# Exploring an antibody interface with HPr

The target is the bacterial phosphocarrier protein HPr.

Target sequence: MHKKTIMLNSDEGLHARPAAKFVQKANKYQSEIEIEFCGSRVNGKSIIGIMSLGAYPGENITIMANGVDEKKAVEDLINFLQSGYKEI

Starting antibody Fv, with each chain numbered sequentially: VH: EVQLLESGGGVVQPGGSLRLSCAASGFTSNFLPSNWVRQAPGRGLEWVSAINRSGTVTYYADSVKGRFTISRDNSKNTLYLQMNSLRAEDTAVYYCAKRVGKRVSRDDYEFSDYWGQGTLVTVSS VL: DIVMTQSPLSLPVTPGEPASISCRSSQSLVLEDIVTTLDWYLQKPGQSPQLLIYLLSYRASGVPDRFSGSGSGTDFTLKISRVEAEDVGVYYCMQILQFPRTFGQGTRLEIK

Computed backbone of the complex, before any changes:
Amino acid sequence: MHKKTIMLNSDEGLHARPAAKFVQKANKYQSEIEIEFCGSRVNGKSIIGIMSLGAYPGENITIMANGVDEKKAVEDLINFLQSGYKEI
Amino acid sequence: EVQLLESGGGVVQPGGSLRLSCAASGFTSNFLPSNWVRQAPGRGLEWVSAINRSGTVTYYADSVKGRFTISRDNSKNTLYLQMNSLRAEDTAVYYCAKRVGKRVSRDDYEFSDYWGQGTLVTVSS
Amino acid sequence: DIVMTQSPLSLPVTPGEPASISCRSSQSLVLEDIVTTLDWYLQKPGQSPQLLIYLLSYRASGVPDRFSGSGSGTDFTLKISRVEAEDVGVYYCMQILQFPRTFGQGTRLEIK
Repeated sequence: MHKKTIMLNSDEGLHARPAAKFVQKANKYQSEIEIEFCGSRVNGKSIIGIMSLGAYPGENITIMANGVDEKKAVEDLINFLQSGYKEI
Repeated sequence: EVQLLESGGGVVQPGGSLRLSCAASGFTSNFLPSNWVRQAPGRGLEWVSAINRSGTVTYYADSVKGRFTISRDNSKNTLYLQMNSLRAEDTAVYYCAKRVGKRVSRDDYEFSDYWGQGTLVTVSS
Repeated sequence: DIVMTQSPLSLPVTPGEPASISCRSSQSLVLEDIVTTLDWYLQKPGQSPQLLIYLLSYRASGVPDRFSGSGSGTDFTLKISRVEAEDVGVYYCMQILQFPRTFGQGTRLEIK
């Protein structure tokens, strides 16, 4: 398992559009993906799960991956969240 | 059992101030109420404001921006709305609300909404 | 801001008959072809709003299957296959794509 904690520093955080894009990226990896926020863990490949976290800009989240591509998955998902993401 | 209870409504003159509170019970500390929604008498719903879990990011409807301030006290499981420079058009029942994700299977979730009963704010001469 | 427009504003129905409420958004509510960020609320007389449908077509817990939501990116429909007396109230659509959140004007469903 590989994990890393980051602060959401985009203008939109991890809700609505960022959440949808995150789920799209997460589904491309073989690893199981989880996000932890404030003691809650959700499936990182579930749009309802991600949207239910309520992770706004300025919040700290932990991305966890477990599988053959776990390091690549965590790195890519973090880079996506920290890229100041607008439509890519 | 999750419950939300608004308080602090009342009658106030134009230009006055009120502070609304929304007490939460049955939540973990991380699922505190995060939204205010209002409804003028005989009118539709209007979203007013939202705040993130830590209290550091806030959003406002244009109609209240600069006059209303949302805040929270996580140690008391309470959401606040400070309303200043009140106008007649601010007369409404004010609801606090929270949406949570409820796990329904190993990999899936449902949304659930919690709303208080509302507190009436009347702004009149 | 995203403008949400409902029609009709008043909908008298006969119990047992179907009902349909329309909602239109000023821009697409589709997120990356994954979900459509359109919710429906019901406010029964004297009550707080309750979530009825979320993300276009998912029924909230406890909502009967006679309620269904459908639509495109900007045009949405709430259907009730057989109206019951307990369905009276005001129905609102709401977008959750962005802040500020915005509601439609409401559709009052009443028994004629």

Every structure and outcome here comes from computer prediction, and none is a lab result.

## CDR-H3, CDR-H2 and their light-chain neighbors

The first variant combines heavy V100T/Y109F/E110R with light I34S. Heavy Y109 lies against target V42, S46, I48 and G49 and hydrogen-bonds to the N43 backbone, while heavy V100 and E110 graze target S52 and I48. Light I34 rests on target A20, V23, Q24 and I47.

Honestly, the prediction looks like a big step backward, so the starting design remains the best design so far. No reliable placement emerges. Losing a hydroxyl, reversing a charge and stripping away a hydrophobic side chain could each contribute.

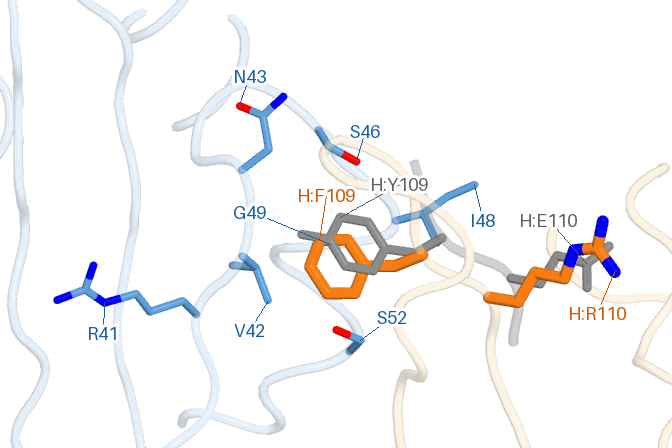
Heavy Y109F/E110R near target V42, N43, S46 and I48, with old side chains in gray, new ones in orange and target residues in blue. Dashes in these pictures mark polar contacts in a single prediction; only those that persist from model to model count as bonds in the text.

Heavy S54R comes with light F99L. The serine only brushes target E59, and the phenylalanine sits against target H15 and Y56.

Predicted binding after these mutations: unchanged, tentatively, and neither is kept. The arginine forms a salt bridge with target E59, but the leucine has no stable contact and heavy R53 leaves target F37. The gain and losses may cancel.

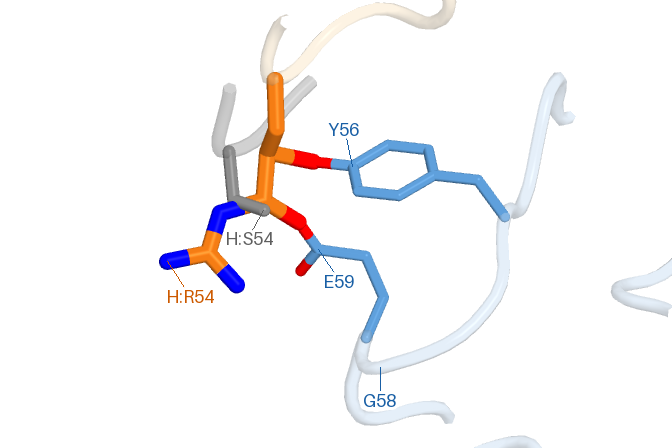
Heavy S54R beside target Y56, G58 and E59.

Heavy R53E/Y59N alters an arginine that leans on target F37 and C38, with a backbone hydrogen bond to E59, and a tyrosine that meets target Y56.

If this pair is introduced, the predicted verdict is impairment, and the pose becomes uncertain. A new acid near target E59 could be repelled, and asparagine offers far less packing surface than tyrosine.

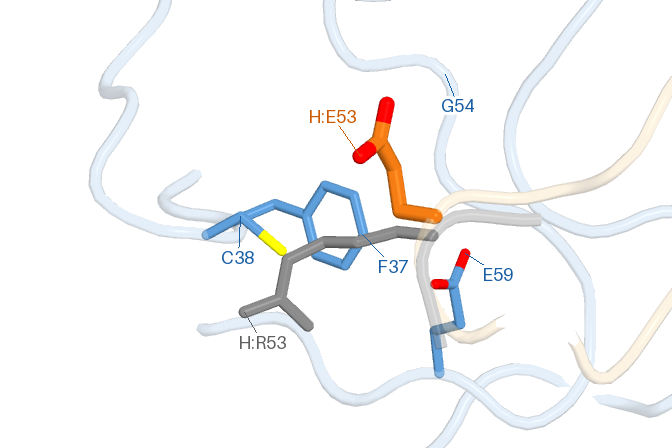
Heavy R53E with target F37, C38 and E59.

Next come heavy I51L and light Y54W. The isoleucine has no lasting target contact, and the tyrosine, a framework residue, just reaches target I48.

Honestly, this looks like a wash in the model, so it is set aside. The larger tryptophan covers target I48, heavy L51 stays clear, and heavy R103 gains a salt bridge to target E34. Light E32, however, loses its packing on target K21 and its bond to Q24, perhaps offsetting the gains.

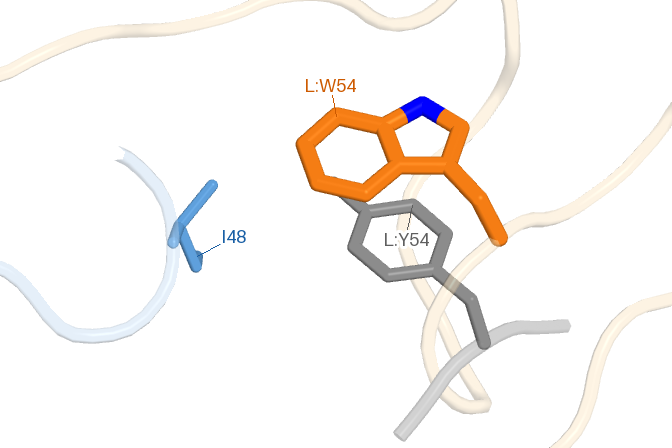
Light Y54W next to target I48.

In heavy N52M/G101D, the original asparagine touches target Y56 and hydrogen-bonds to E59, while the glycine skims target S52.

Computed binding: reduced, tentatively, with no dependable pose. Methionine cannot donate the asparagine's hydrogen bond, and aspartate may not fit where glycine sat.

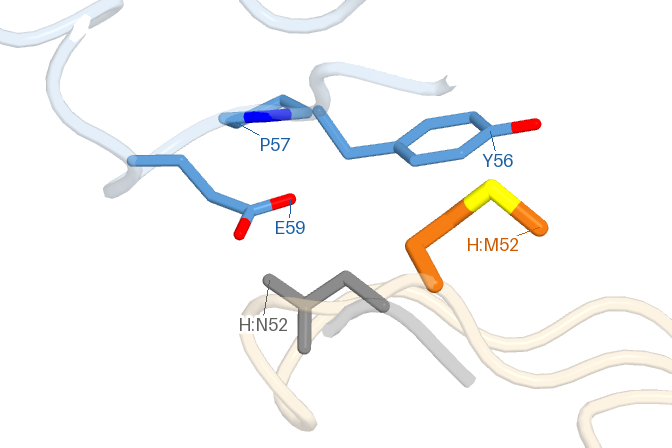
Heavy N52M among target Y56, P57 and E59.

## Around target I48 and along the rim

Still on the starting design, heavy V57I/D107G/Y109E changes a valine touching target P57, an aspartate grazing N43 and S46, and the tyrosine lying across V42, S46, I48 and G49.

With these in place, the expected verdict is no change, and they are not retained. Heavy E109 preserves much of the packing and the bond to the target N43 backbone, and adds a hydrogen bond to S46. Heavy G107 bonds to N43 through its backbone, and heavy I57 moves onto target Y56. A ring at heavy 109 seems dispensable here, perhaps because glutamate can also accept hydrogen bonds.

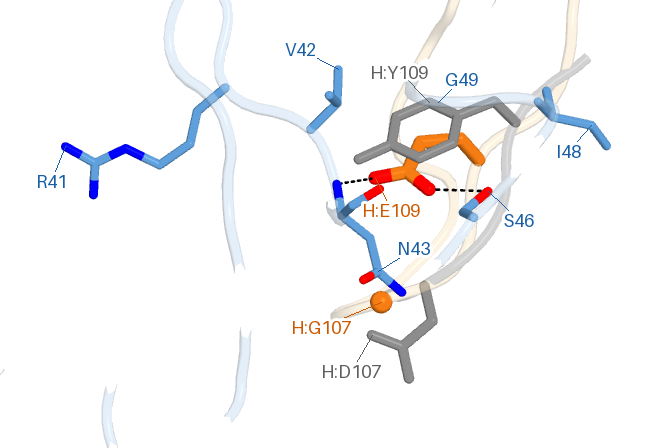
Heavy Y109E/D107G beside target V42, N43, S46 and I48.

Light L31G/I34V/L55I alters a leucine on target A16, R17 and A20, an isoleucine on A20, V23, Q24 and I47, and a leucine on I48.

Honestly, the modelled result is another wash, and the starting design stays. The pose shifts: light G31 and V34 lose steady contact, light I55 reaches target M51, and heavy N52 loses its bond to target E59. These contacts don't explain why the prediction holds up.

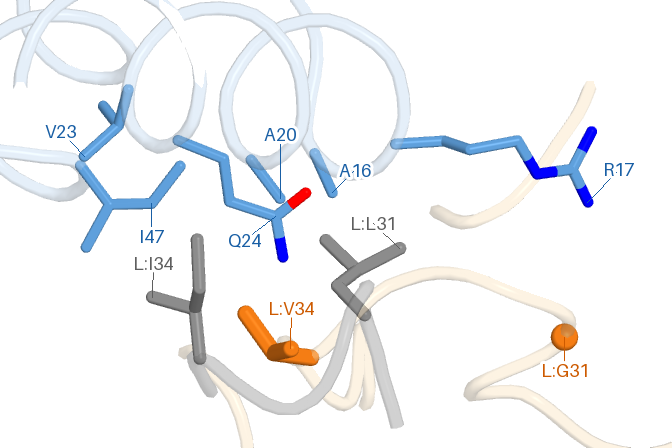
Light I34V/L31G facing target A16, R17, A20, V23, Q24 and I47.

Heavy N30G/F31L/N52D/G101I replaces the asparagine bonded to target E59, along with residues that lightly touch target C38 and G39 (heavy N30), S40 (heavy F31) and S52 (heavy G101).

Predicted binding: tentatively reduced, with the placement again unresolved. Aspartate would face the like charge of target E59, and isoleucine could crowd the glycine's site. Heavy 52 and 101 have changed together both times, so their effects can't be separated.

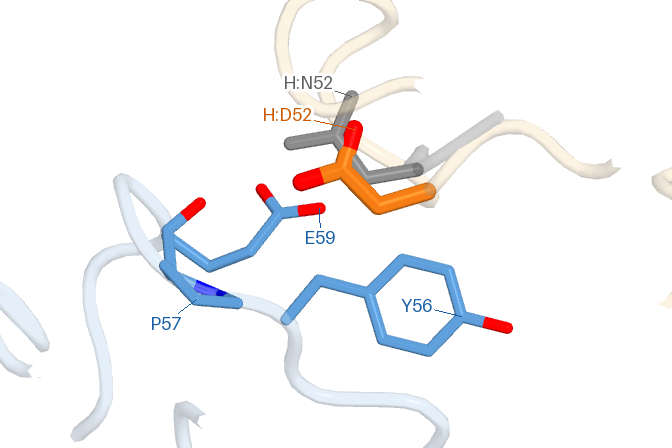
Heavy N52D near target Y56, P57 and E59, with the variant laid onto the earlier design's pose.

Heavy N30S/F31I changes only the residues brushing target C38, G39 and S40.

If these go in, the model's verdict is no change, so they are left out. Neither replacement holds a contact, suggesting that these glancing touches contribute little.

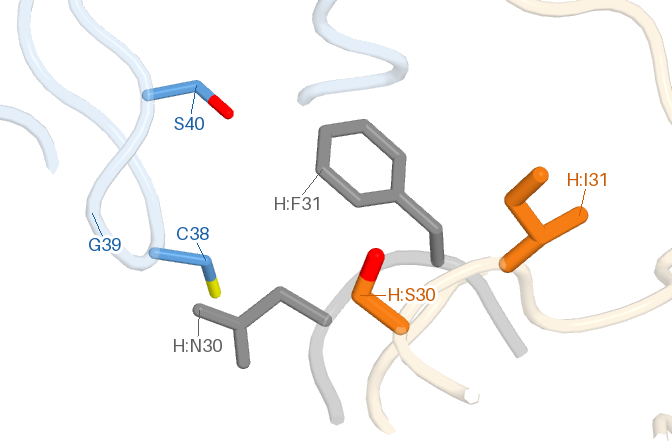
Heavy F31I/N30S alongside target C38, G39 and S40.

Heavy D107L is paired with light E32G. The aspartate grazes target N43 and S46. The glutamate rests on target A20 and K21, with a salt bridge to K21 and a backbone hydrogen bond to Q24.

Honestly, the predicted binding looks much the same, and the pair is dropped. The leucine remains peripheral, and the glycine retains only the backbone bond. The salt bridge may be worth little, as is common where water competes for the charges.

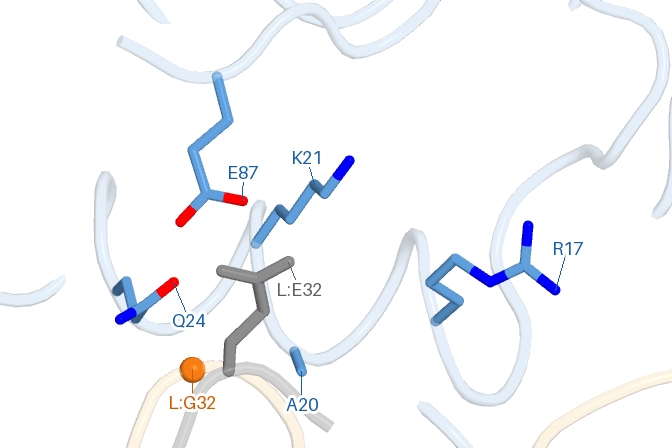
Light E32G near target A20, K21 and Q24.

Heavy Y109W, with light L97I, enlarges the ring on target V42, S46, I48 and G49 and reshapes a leucine skimming A16 and R17.

Expected binding: tentatively unchanged, so neither is adopted. Tryptophan still covers target V42, I48 and G49 but loses S46 and the N43 bond, while the isoleucine stays marginal. Its broader ring may compensate for the missing bond.

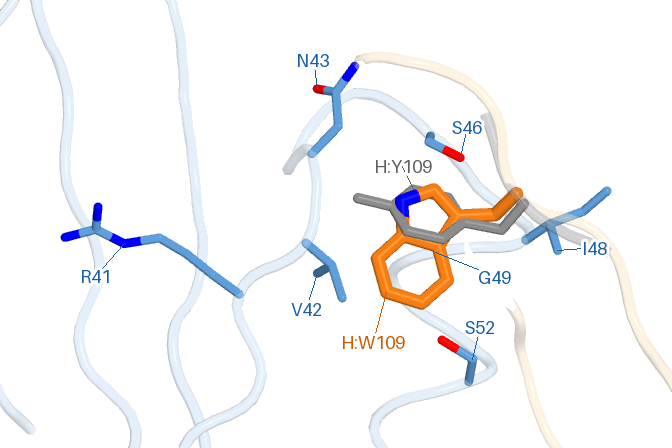
Heavy Y109W over target V42, N43, I48 and G49.

## CDR-H1 and CDR-L1

Heavy P33L arrives with light E32A. The proline has no regular target contact, and the glutamate is the one bridging to target K21 beside A20 and Q24.

If both are introduced, the predicted verdict is improvement, making this the best design so far. Heavy L33 now meets target Y56, and light A32 sits on target A20. Heavy N30 and T56 also gain hydrogen bonds to target S40 and the P57 backbone. New hydrophobic contact with Y56 is a plausible cause, though the alanine may help too.

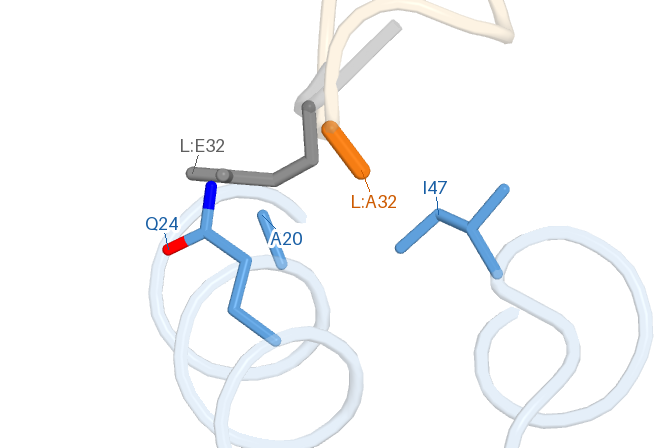
Light E32A with target A20, Q24 and I47, the old binder laid onto the new pose.

On that background come heavy V57S and light L31V/T37F. The valine touches target Y56 and P57, the leucine spans A16, R17, A20 and I47, and the threonine hardly reaches M51.

Honestly, this looks like a predicted improvement, and all three carry forward. Light F37 spreads across target A16, A20 and M51, light V31 settles on R17, A20 and K21, and heavy S57 keeps Y56. The ring probably fills a hydrophobic gap, with the shorter valine perhaps making room.

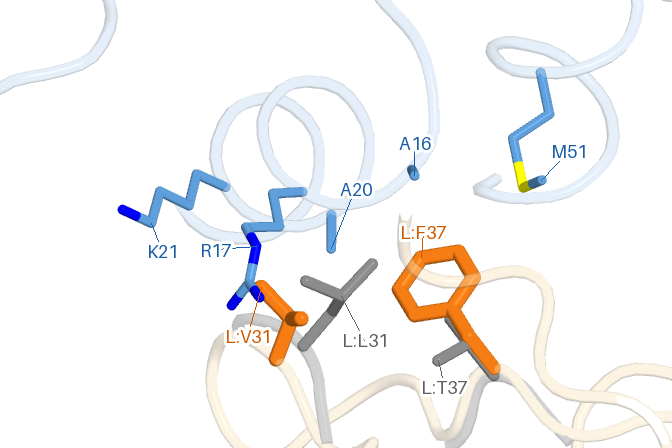
Light L31V/T37F against target A16, R17, A20, K21 and M51, the old binder laid onto the new pose.

Heavy L33G and light A32E replace the leucine on target Y56 and the alanine that now touches A20 and Q24, bonding to Q24 through its backbone.

Modelled binding: reduced, tentatively, so the leucine and alanine stay. Glycine loses target Y56, and the glutamate contacts K21 and Q24 without restoring the salt bridge. Heavy N30 also loses its bond to target S40. This supports the earlier pair without showing which member matters more.

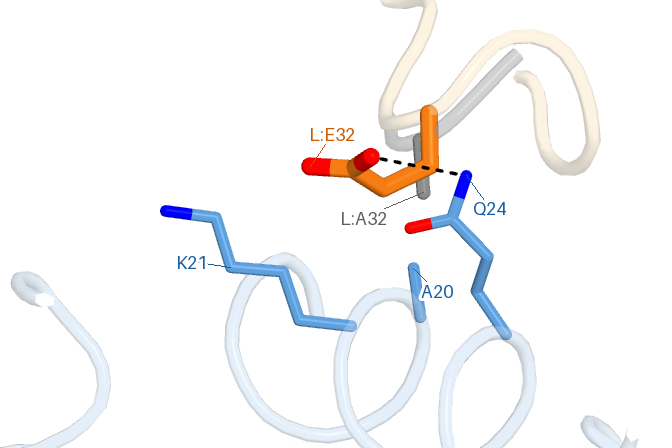
Light A32E beside target A20, K21 and Q24.

## The surface around target M51 and I47

The next variant is heavy L32V/V104L/F111L with light Y58N. Heavy L32 lies on target M51 and S52, and heavy F111 on I48 and M51. Light Y58 touches target I48, while heavy V104 has no consistent contact.

With this set, the computed verdict is improvement, and it becomes the best design so far. Heavy V32 meets target S52 and G54, and heavy L111 covers M51 and S52. Light N58 only grazes target I48, and heavy L104 remains out of contact. Smaller side chains may let the loops seat better, consistent with new hydrogen bonds from heavy T56 to the target P57 backbone and heavy D107 to target N43.

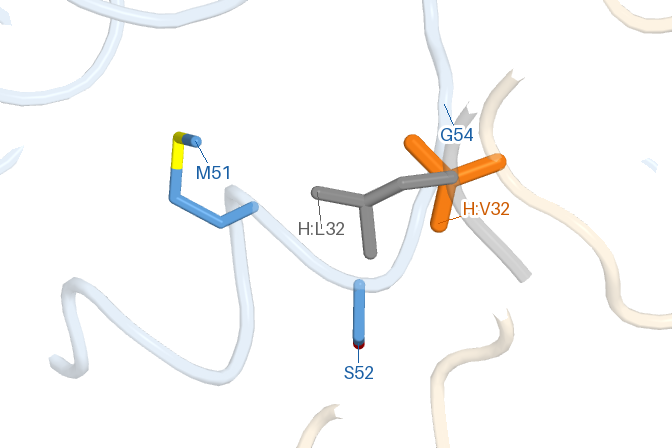
Heavy L32V with target M51, S52 and G54.

Heavy Y109R joins light V31I/L55S. The tyrosine covers target V42, N43, S46, I48 and G49 and bonds to the N43 backbone. The valine rests on R17, A20 and K21, and the leucine brushes I48.

Honestly, the prediction is a large step backward, and the variant is discarded. Arginine bonds to the target R41 backbone and touches V42 but abandons the rest of the patch. Heavy R103 and D107 lose their hydrogen bonds, light I31 loses target K21, and light S55 only skims I48 and M51. Since glutamate and tryptophan both kept target I48 and G49 covered, losing that coverage is a likely contributor.

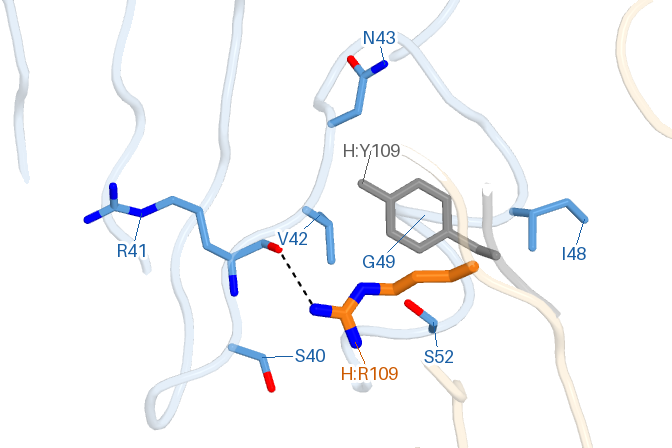
Heavy Y109R near target R41, V42, N43, I48 and G49.

Heavy V32S and light L97W change a valine on target S52 and G54 and a leucine on R17.

Predicted binding: tentatively reduced, so neither is kept. Serine retains only target G54, and tryptophan still touches just R17. Despite new CDR-H2 hydrogen bonds, packing is lost on target Y56, M51 and K21. Serine may be too small for this spot, or the tryptophan may nudge the interface out of register.

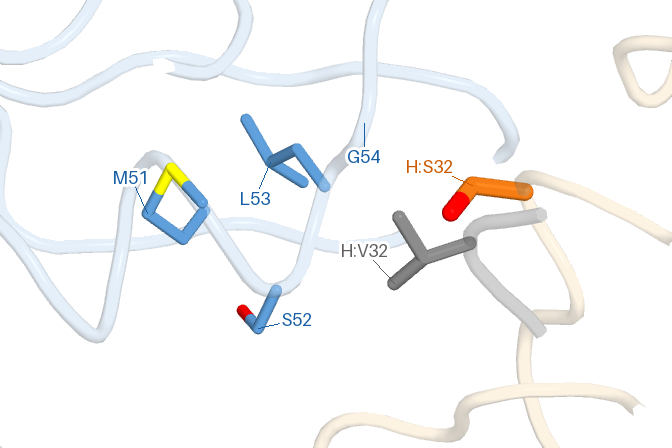
Heavy V32S beside target M51, S52, L53 and G54.

Light V30L/V35A changes a valine with no stable target contact and another lying on target A20 and I47.

If these are introduced, the expected verdict is improvement, and both are kept. Light L30 stays off the target and light A35 retains I47. Light I34 gains target Q24 and I47, and light A32 moves from A20 to K21. Trimming position 35 may let the loop settle closer, though the leucine could also shape it.

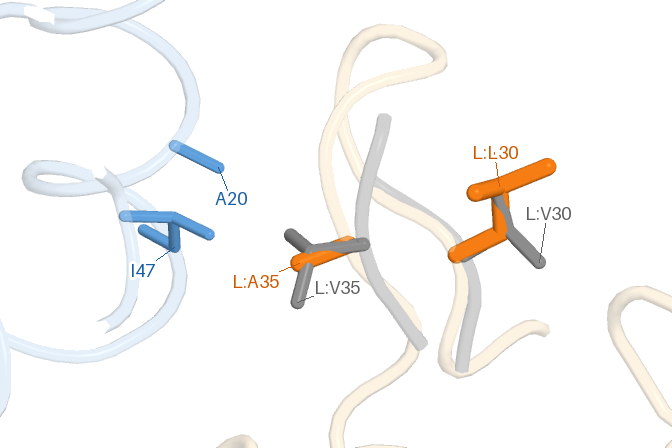
Light V35A/V30L near target A20 and I47.

## The whole interface

That variant is the best overall, with a confidently modelled interface and predicted binding far better than the start. It carries heavy L32V/P33L/V57S/V104L/F111L and light V30L/L31V/E32A/V35A/T37F/Y58N.

Final sequence: VH: EVQLLESGGGVVQPGGSLRLSCAASGFTSNFVLSNWVRQAPGRGLEWVSAINRSGTSTYYADSVKGRFTISRDNSKNTLYLQMNSLRAEDTAVYYCAKRVGKRLSRDDYELSDYWGQGTLVTVSS VL: DIVMTQSPLSLPVTPGEPASISCRSSQSLLVADIATFLDWYLQKPGQSPQLLIYLLSNRASGVPDRFSGSGSGTDFTLKISRVEAEDVGVYYCMQILQFPRTFGQGTRLEIK

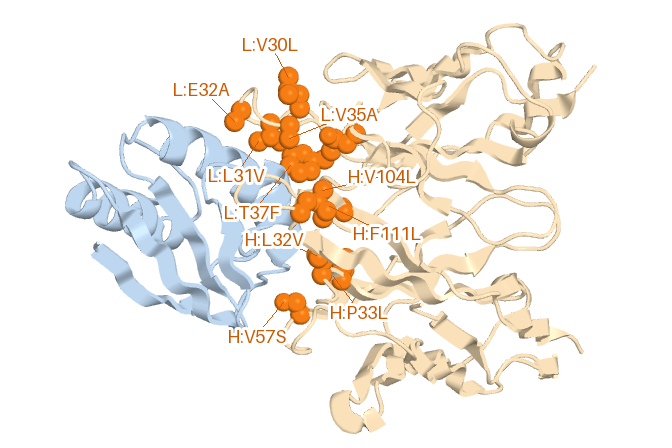
The final complex, with the target in pale blue, the binder in pale orange and side chains that differ from the start as orange spheres.

Mutations always came in groups, so preferences at single positions are inferences. The predictions favor well-fitted, mostly hydrophobic packing on the target's helices. On target A16 to Q24, I47 and M51, that means light V31 and I34, small alanines at light 32 and 35, and an aromatic ring at light 37. Around target M51, S52 and G54, it means moderately sized heavy V32 and L111. Target Y56 is met by heavy L33, heavy Y59 and light F99.

The polar contacts come largely from the heavy chain, with N52 and S54 bonding to target E59, and R103 and D107 reaching the R41 backbone and N43. Heavy 109 needs to cover target V42, I48 and G49, as tyrosine does, with tryptophan and glutamate tolerated in the combinations tried.

The predictions argue against combinations that put arginine at heavy 109 or 110, acids at heavy 52 or 53, or a side chain at heavy 101. The same goes for those that shrink heavy 32 or light 34 to serine, or heavy 33 to glycine. Salt bridges to target K21 or E59 bring no evident advantage, and the favored designs rely instead on close packing and hydrogen bonds.